# Designing a minibinder against HupH

The surface this binder covers on the HupH protein of Bradyrhizobium includes an exposed strand edge, a largely nonpolar helix face and a neighbouring patch bearing arginines. The 70-residue minibinder lays its third strand along that edge and its helix against the target's helix. All structures and binding effects here are computed predictions that only experiments could confirm.

Target sequence: MVALPDGSLAQIRESVHAGIWRVRIGTEPAHEYVEVGAIPQIVRRAATDLTSTELLIDTPPDGAMNVQPVLAEIRERASVWQFCMNAHVINLTLLPMSVVDLTFLQQSLGNGPVQLMLRGYGACRVQATGTRNVWSVQFFNSTDNIILDTVEVGGVPIVALAADEDFQDSAGRVQEILEAYFT

Starting binder: ETIRISVKIKPNGELEIDIIIEPDNLEKAALERILNMLLFIYKEKNPYISAIFEIKDGKLYIRIFYLPLN

In silico complex, binder last:
Amino acid sequence: MVALPDGSLAQIRESVHAGIWRVRIGTEPAHEYVEVGAIPQIVRRAATDLTSTELLIDTPPDGAMNVQPVLAEIRERASVWQFCMNAHVINLTLLPMSVVDLTFLQQSLGNGPVQLMLRGYGACRVQATGTRNVWSVQFFNSTDNIILDTVEVGGVPIVALAADEDFQDSAGRVQEILEAYFT
Amino acid sequence: ETIRISVKIKPNGELEIDIIIEPDNLEKAALERILNMLLFIYKEKNPYISAIFEIKDGKLYIRIFYLPLN
Repeated sequence: MVALPDGSLAQIRESVHAGIWRVRIGTEPAHEYVEVGAIPQIVRRAATDLTSTELLIDTPPDGAMNVQPVLAEIRERASVWQFCMNAHVINLTLLPMSVVDLTFLQQSLGNGPVQLMLRGYGACRVQATGTRNVWSVQFFNSTDNIILDTVEVGGVPIVALAADEDFQDSAGRVQEILEAYFT
Repeated sequence: ETIRISVKIKPNGELEIDIIIEPDNLEKAALERILNMLLFIYKEKNPYISAIFEIKDGKLYIRIFYLPLN
């Protein structure tokens, strides 16, 4: 699910063939197309166009004793991150974060335009925050409990990108689509 | 045969390449070149490279986004 600058919503779905995406924009009328690549362009563009470059760190409430160093680290890393740099990952699960700390963190980062749910040997949720180049990446067990909670500073998290080992199958699928329209 | 190609360079250096193919005019060699471009897209594993495929008014529209990594 991706929010767009004009207020419409985009739904994206990776097909069974890695790197082939079905994109639907809007509802009535809906605009649908197929996109081939690591991730649809609307994900990258929404995360750039609909997020703030400033992370404002207000005074934490009482009980939020551990969040301010985390926010300062996020802001510093986001301020120097550039295209082609490795992502910086902060593992919230390993930090002494109270519920108040985590709530203030989420409120400070804000809500962004991208929510992706990835399926595999467990669910993974990838969310753009309201802060540019800052993502929430969460891994769940089979009972929907978070087992790993991270904040990632960088571009679109690698876990969300299509795997390249299926490249030849995806090329073959696109060829089948093209041949169906030109025979 | 009608294959129309245009290239636009955006201010940030990103290339937008539009290819319009009439359904009855695609040669096998042109199809192979399109597939070779798909191979390049996947090898890059780059979120700034993708190709949109859309069927509209009986024509195949392909829009390729490419921002070279330095």

Each round makes changes to the template, the best design so far. Residues belong to the binder unless marked as the target's.

## The paired strand and its surroundings

Q: Which is predicted to bind more strongly, the template or a variant changing proline 23 to alanine, lysine 45 to glycine and serine 50 to threonine?

A: Neither; they are predicted to be equivalent, so the template stays. In the loops, Ala23 still touches target Phe182, while Gly45 gives up target Asp164. On the third strand, Thr50 keeps the hydrogen bond to target Glu35 but loses the one to target Gln41, which may be dispensable.

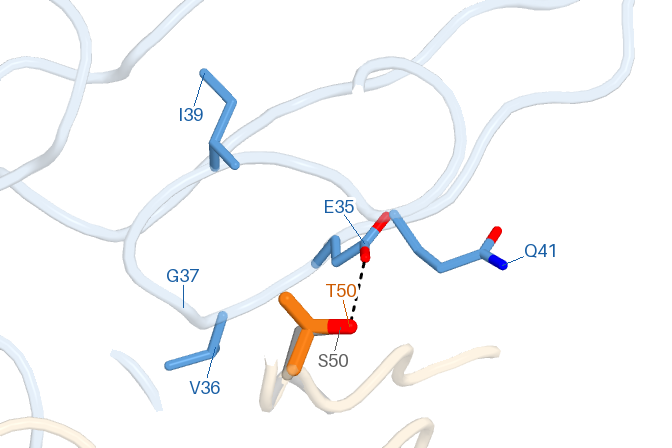
Serine 50 to threonine near target Glu35 and Gln41, with the old side chain gray, the new one orange and target residues blue. Dashes in these pictures mark polar contacts in a single prediction; some don't hold up in repeat predictions, and the text doesn't count them.

Q: True or false: changing alanine 51 to lysine, isoleucine 52 to tyrosine and phenylalanine 65 to tyrosine leaves modelled binding about equal?

A: False; predicted binding is far worse, with no reliable placement of the binder. In the template, Ala51 pairs its backbone with target Val36, Ile52 rests on target Tyr33 and Glu35, and Phe65 meets target Gln41 and Arg45. Larger side chains may crowd the strand pairing.

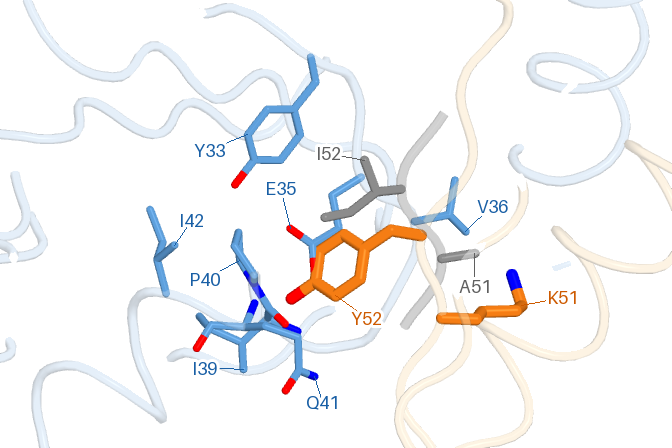
Alanine 51 to lysine and isoleucine 52 to tyrosine, overlaid on the template's pose near target Tyr33, Glu35 and Val36.

Q: Does changing leucine 35 to arginine, isoleucine 52 to asparagine and leucine 67 to threonine reduce the binder's computed hold?

A: Yes, the predicted hold is reduced, and the bound arrangement is uncertain. Polar groups replace helix residue Leu35 against target Gln175, Ile52 on the paired strand, and Leu67, which grazes target Phe83. Lost nonpolar packing is a plausible cause.

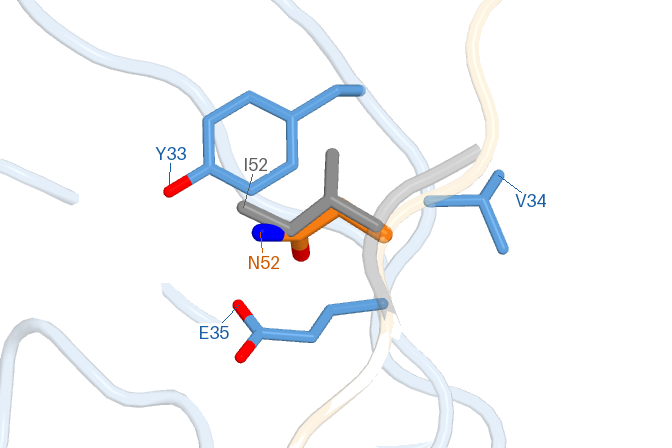
Isoleucine 52 to asparagine, overlaid on the template's pose beside target Tyr33 and Glu35.

Q: Does modelled binding get worse or better on changing isoleucine 21 to valine, tyrosine 42 to phenylalanine and serine 50 to lysine?

A: Far worse, the prediction says, and no dependable complex emerges. Ile21 originally touches target Phe182, and Tyr42 lies against target Val36, Phe167 and Ser170. Both are trimmed, while a long lysine may not fit where Ser50 bonds to the target. Any of these could contribute.

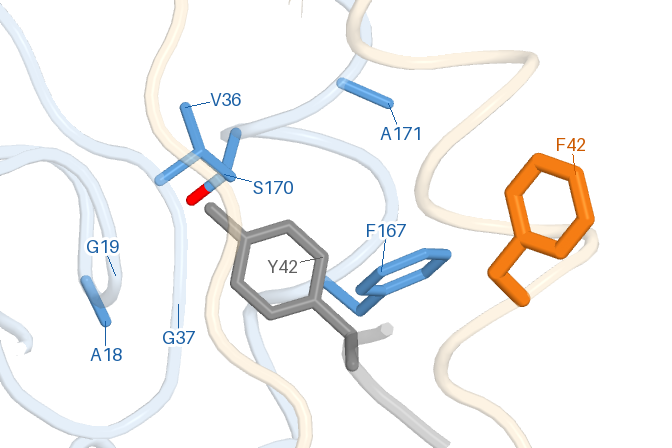
Tyrosine 42 to phenylalanine, overlaid on the template's pose near target Val36, Phe167 and Ser170.

## In and around the binder's helix

Q: Is computed binding diminished by changing isoleucine 9 to glutamate, asparagine 25 to aspartate and methionine 37 to isoleucine?

A: No; predicted binding is enhanced, and this becomes the template. These positions, in the first strand, a loop and the helix, make no lasting target contact before or after. However, Ile34 now meets target Val174, and Leu38 reaches target Ser170 and Ala171, suggesting an indirect improvement in helix packing.

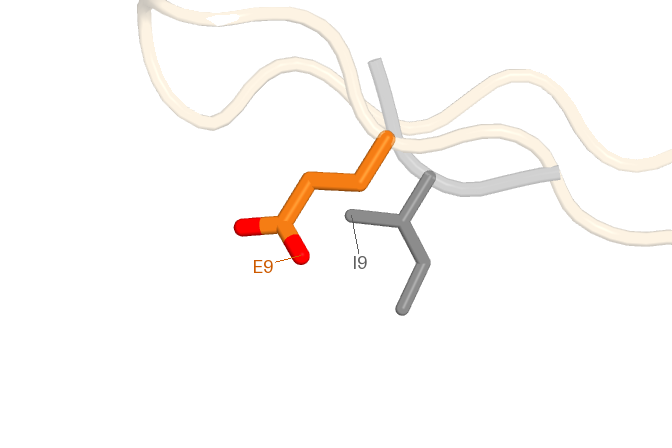
Isoleucine 9 to glutamate, with no target residue near enough to draw.

Q: Is changing leucine 26 to tryptophan, isoleucine 41 to glutamine and leucine 69 to tryptophan expected to be an improvement?

A: No, it is a predicted step backward. Trp26 trades packing on target Phe182 for glancing contact with target Gln175 and Glu179. Polar Gln41 loses target Val36, and Trp69, in the tail, keeps target Phe83 but loses target Cys84. Extra bulk apparently buys no better fit.

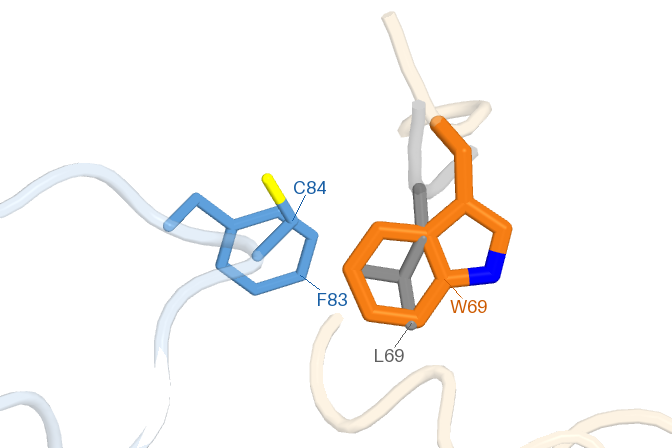
Leucine 69 to tryptophan beside target Phe83 and Cys84.

Q: Which is expected to bind more strongly, the template or a variant changing isoleucine 41 to valine, tyrosine 48 to aspartate and phenylalanine 53 to tryptophan?

A: The template, by a wide predicted margin; the variant cannot be placed reliably. Phe53 normally nestles among nonpolar target residues, including Val36, which the binder's Ile41 also touches. Tryptophan may overfill that space, while aspartate lacks the ring that Tyr48 lays against target Arg44 and Phe83.

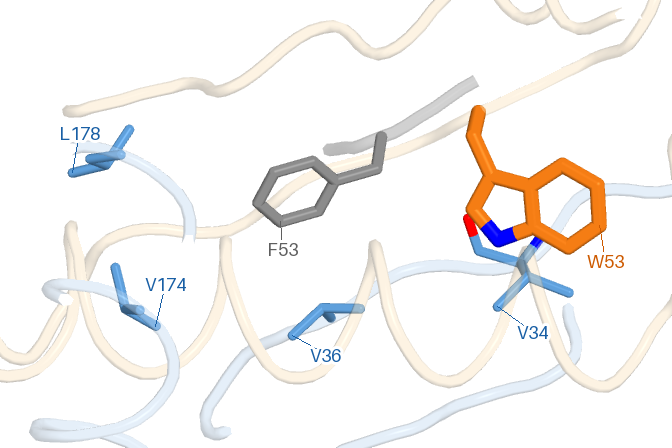
Phenylalanine 53 to tryptophan among target Val34, Val36, Val174 and Leu178.

Q: True or false: predicted binding stays about equal on changing leucine 31 to asparagine, isoleucine 55 to leucine and asparagine 70 to leucine?

A: False; modelled binding is worse. Asn31 gains a hydrogen bond to target Gln175 but surrenders packing there and on target Ala171. Leu55 keeps target Phe182 and loses target Leu178, while position 70 still just brushes target Cys84. The new bond seems not to repay the lost packing.

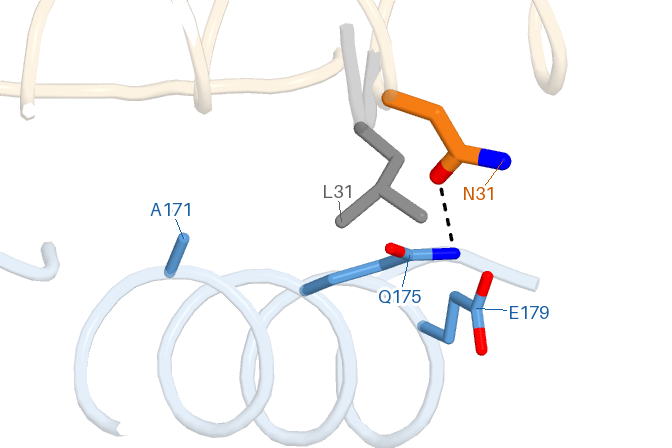
Leucine 31 to asparagine near target Ala171, Gln175 and Glu179.

## The aromatic contacts and their neighbours

Q: Does changing tyrosine 48 to arginine and isoleucine 52 to valine loosen the predicted hold?

A: Yes, the computed hold is greatly reduced, leaving no trustworthy pose. Arginine would put a positive charge in the loop beside target Arg44, and valine offers less surface to target Tyr33 and Glu35. Their effects cannot be separated here.

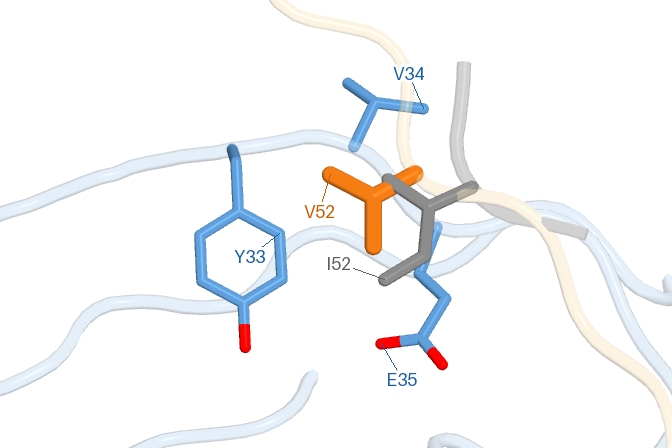
Isoleucine 52 to valine beside target Tyr33, Val34 and Glu35.

Q: Is modelled binding worse or better after changing isoleucine 34 to tryptophan, tyrosine 42 to methionine and phenylalanine 65 to glutamate?

A: It is expected to be far worse, and the binder's position is unresolved. Methionine cannot reproduce this template's hydrogen bond from Tyr42 to the backbone of target Ala18. Glutamate removes the fourth strand's ring from target Gln41 and Arg45, and Trp34 may crowd target Ala171 and Val174.

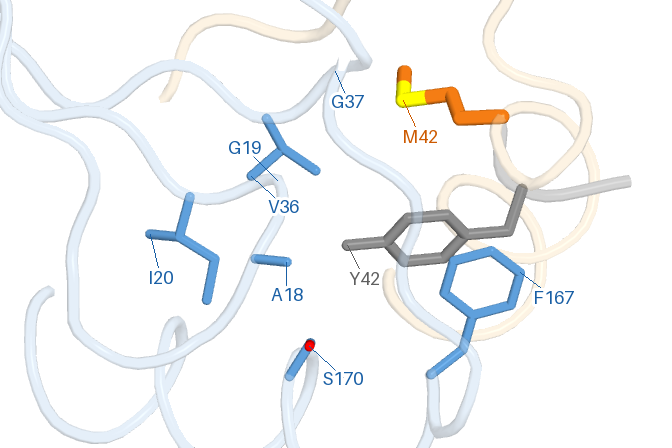
Tyrosine 42 to methionine near target Ala18, Phe167 and Ser170.

Q: Does changing glutamate 27 to asparagine, isoleucine 34 to glutamate and phenylalanine 65 to valine diminish computed binding?

A: Yes, predicted binding is diminished. Asn27 removes a negative charge near target Glu179, but Glu34 abandons target Ala171 and Val174, and Val65 retains target Gln41 without reaching target Arg45. Lost packing probably outweighs any relief from repulsion.

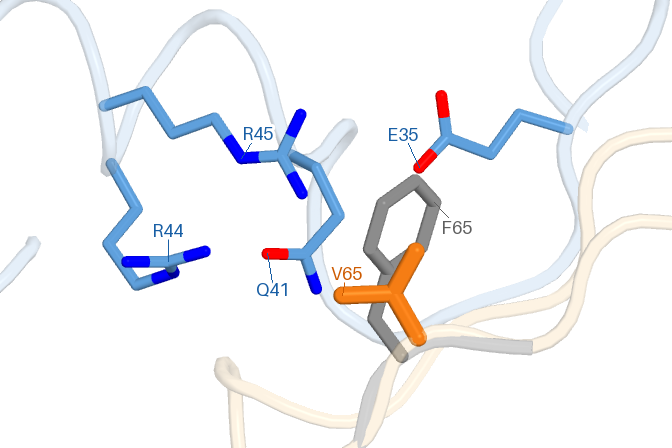
Phenylalanine 65 to valine near target Gln41 and Arg45.

Q: Is changing isoleucine 41 to valine, glutamate 54 to leucine and leucine 69 to proline predicted to improve on the template?

A: No, computed binding slips backward. Val41 still touches target Val36. Leu54 stays against target Tyr33 but cannot make glutamate's hydrogen bond to target His31, and Pro69 keeps target Phe83 while losing target Cys84. Either loss may matter.

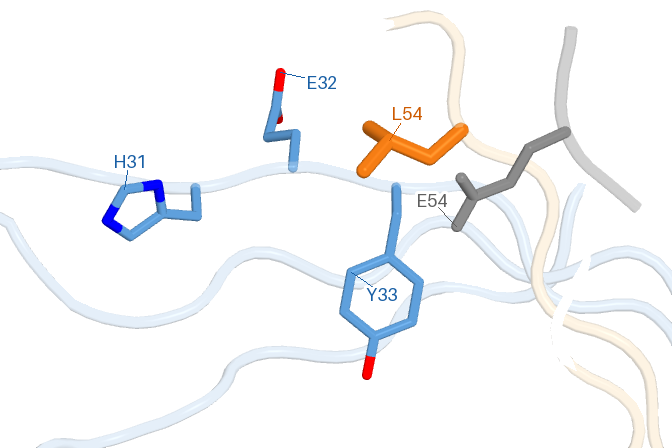
Glutamate 54 to leucine beside target His31 and Tyr33.

Q: Which has the stronger computed binding, the template or a variant changing glutamate 54 to phenylalanine and phenylalanine 65 to histidine?

A: The template is predicted to be far stronger, and the variant finds no convincing pose. Phe54 cannot supply the hydrogen bond to target His31, and the smaller, more polar histidine may cover target Gln41 and Arg45 less well.

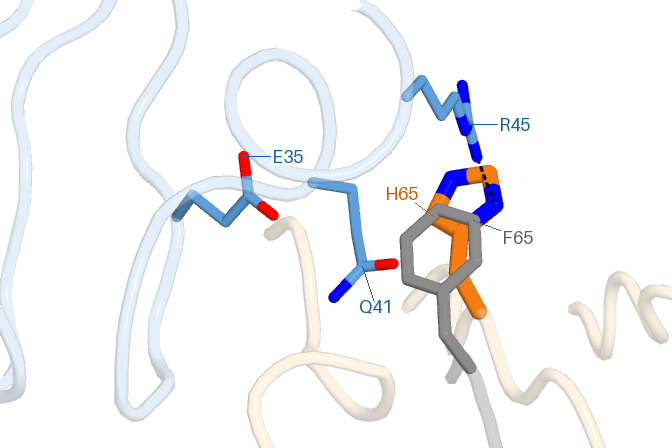
Phenylalanine 65 to histidine near target Glu35, Gln41 and Arg45.

## The helix and the interface rim

Q: True or false: changing leucine 26 to phenylalanine and asparagine 46 to leucine leaves predicted binding about equal?

A: False; modelled binding is far worse, with no clear bound arrangement. Leu26 starts the helix against target Phe182, while loop residue Asn46 only skims target Ala38. These modest contacts do not readily explain so large a drop.

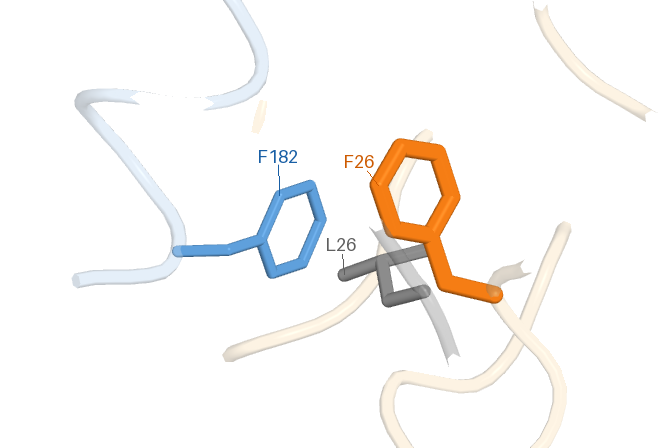
Leucine 26 to phenylalanine beside target Phe182.

Q: Does changing lysine 8 to glutamate and arginine 33 to glycine reduce the modelled hold?

A: No, the predicted hold becomes far firmer, and this is the new template. Neither the first-strand position nor the helix position steadily touches the target, before or after, but the binder shifts. Lys28 reaches target Phe182 as Leu26 leaves it, and Leu31 moves from target Gln175 onto target Val174 and Leu178. That nonpolar match may explain the gain, despite a lost salt bridge between Glu16 and target Arg45.

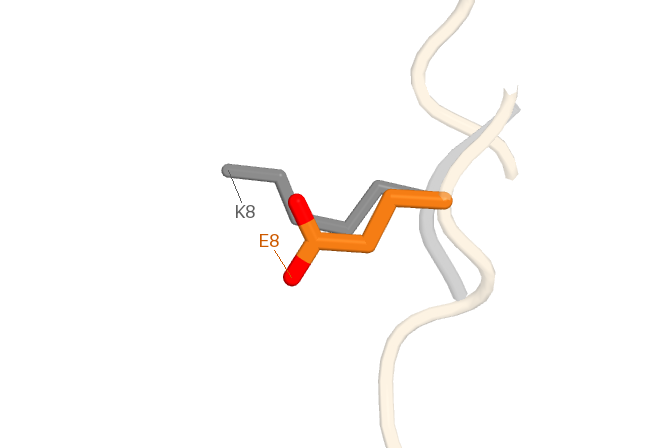
Lysine 8 to glutamate, with no target residue close enough to show.

Q: Does computed binding get worse or better on changing proline 47 to leucine and leucine 67 to serine?

A: Worse, by prediction. Leu47 loses proline's light touch on target Ala38 and Arg44, and Ser67, on the fourth strand, no longer rests on target Phe83. A looser loop and less nonpolar cover could both contribute.

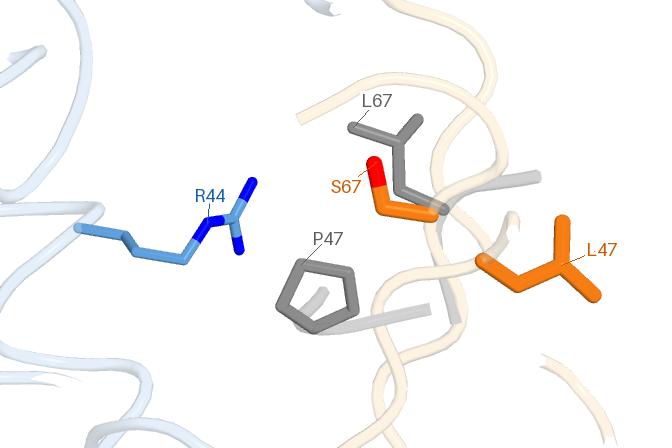
Proline 47 to leucine and leucine 67 to serine, with target Arg44 drawn and the old binder overlaid on the new pose.

Q: Is modelled binding diminished by changing leucine 35 to valine and asparagine 36 to lysine?

A: No, predicted binding is about the same, and the template stays. Val35 exchanges leucine's contacts with target Ala171, Gln175 and Leu178 for target Val174, perhaps preserving enough helix packing. Position 36 stays clear of the target.

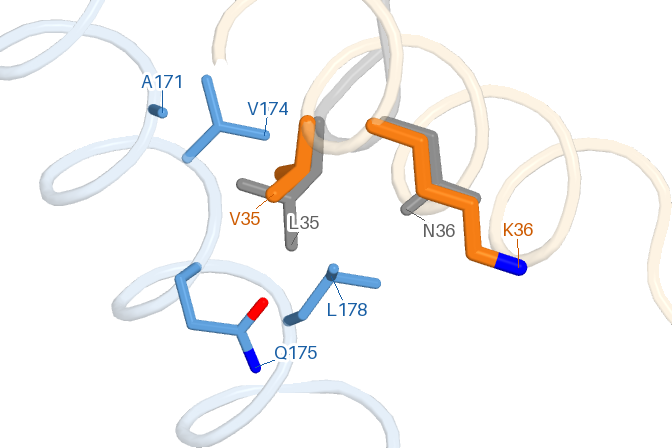
Leucine 35 to valine and asparagine 36 to lysine, with target Ala171, Val174, Gln175 and Leu178.

## The whole interface

The best design carries lysine 8 to glutamate, isoleucine 9 to glutamate, asparagine 25 to aspartate, arginine 33 to glycine and methionine 37 to isoleucine. It is predicted to bind far better than the start.

Final binder: ETIRISVEEKPNGELEIDIIIEPDDLEKAALEGILNILLFIYKEKNPYISAIFEIKDGKLYIRIFYLPLN

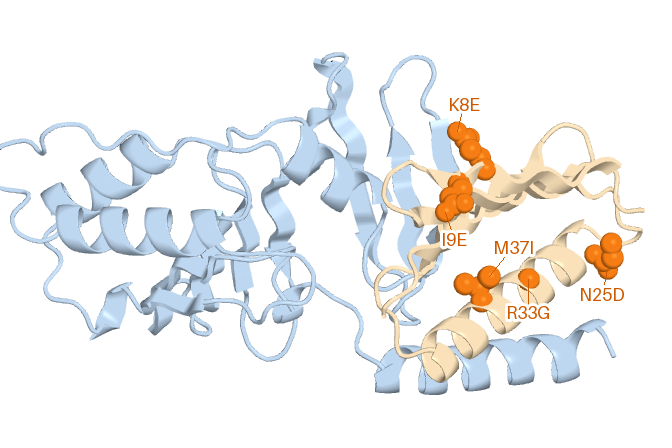
The final complex, with the target pale blue, the binder pale orange and side chains that differ from the start as orange spheres.

Along the strand edge, the predictions favor backbone pairing from Ala51 and Phe53 to target Val36 and Val34. Around it, they favor a small hydroxyl side chain at 50, isoleucine at 52 and glutamate at 54 facing target His31.

On the helix, they favor aliphatic side chains at 31, 34, 35, 38 and 41, covering target Ile20, Val36 and the helix face from target Phe167 to Phe182. Tyr42 now hydrogen-bonds to target Gln168. Nearby, Phe65 covers target Gln41, while Tyr48, Leu67 and Leu69 gather around target Phe83.

The predictions disfavor making these nonpolar contacts polar, enlarging them or replacing the aromatic residues, although changes always come in groups, so no single one is isolated. The predicted gains arise at positions initially outside the interface, and come with a more negative binder and a helix that settles differently against the target.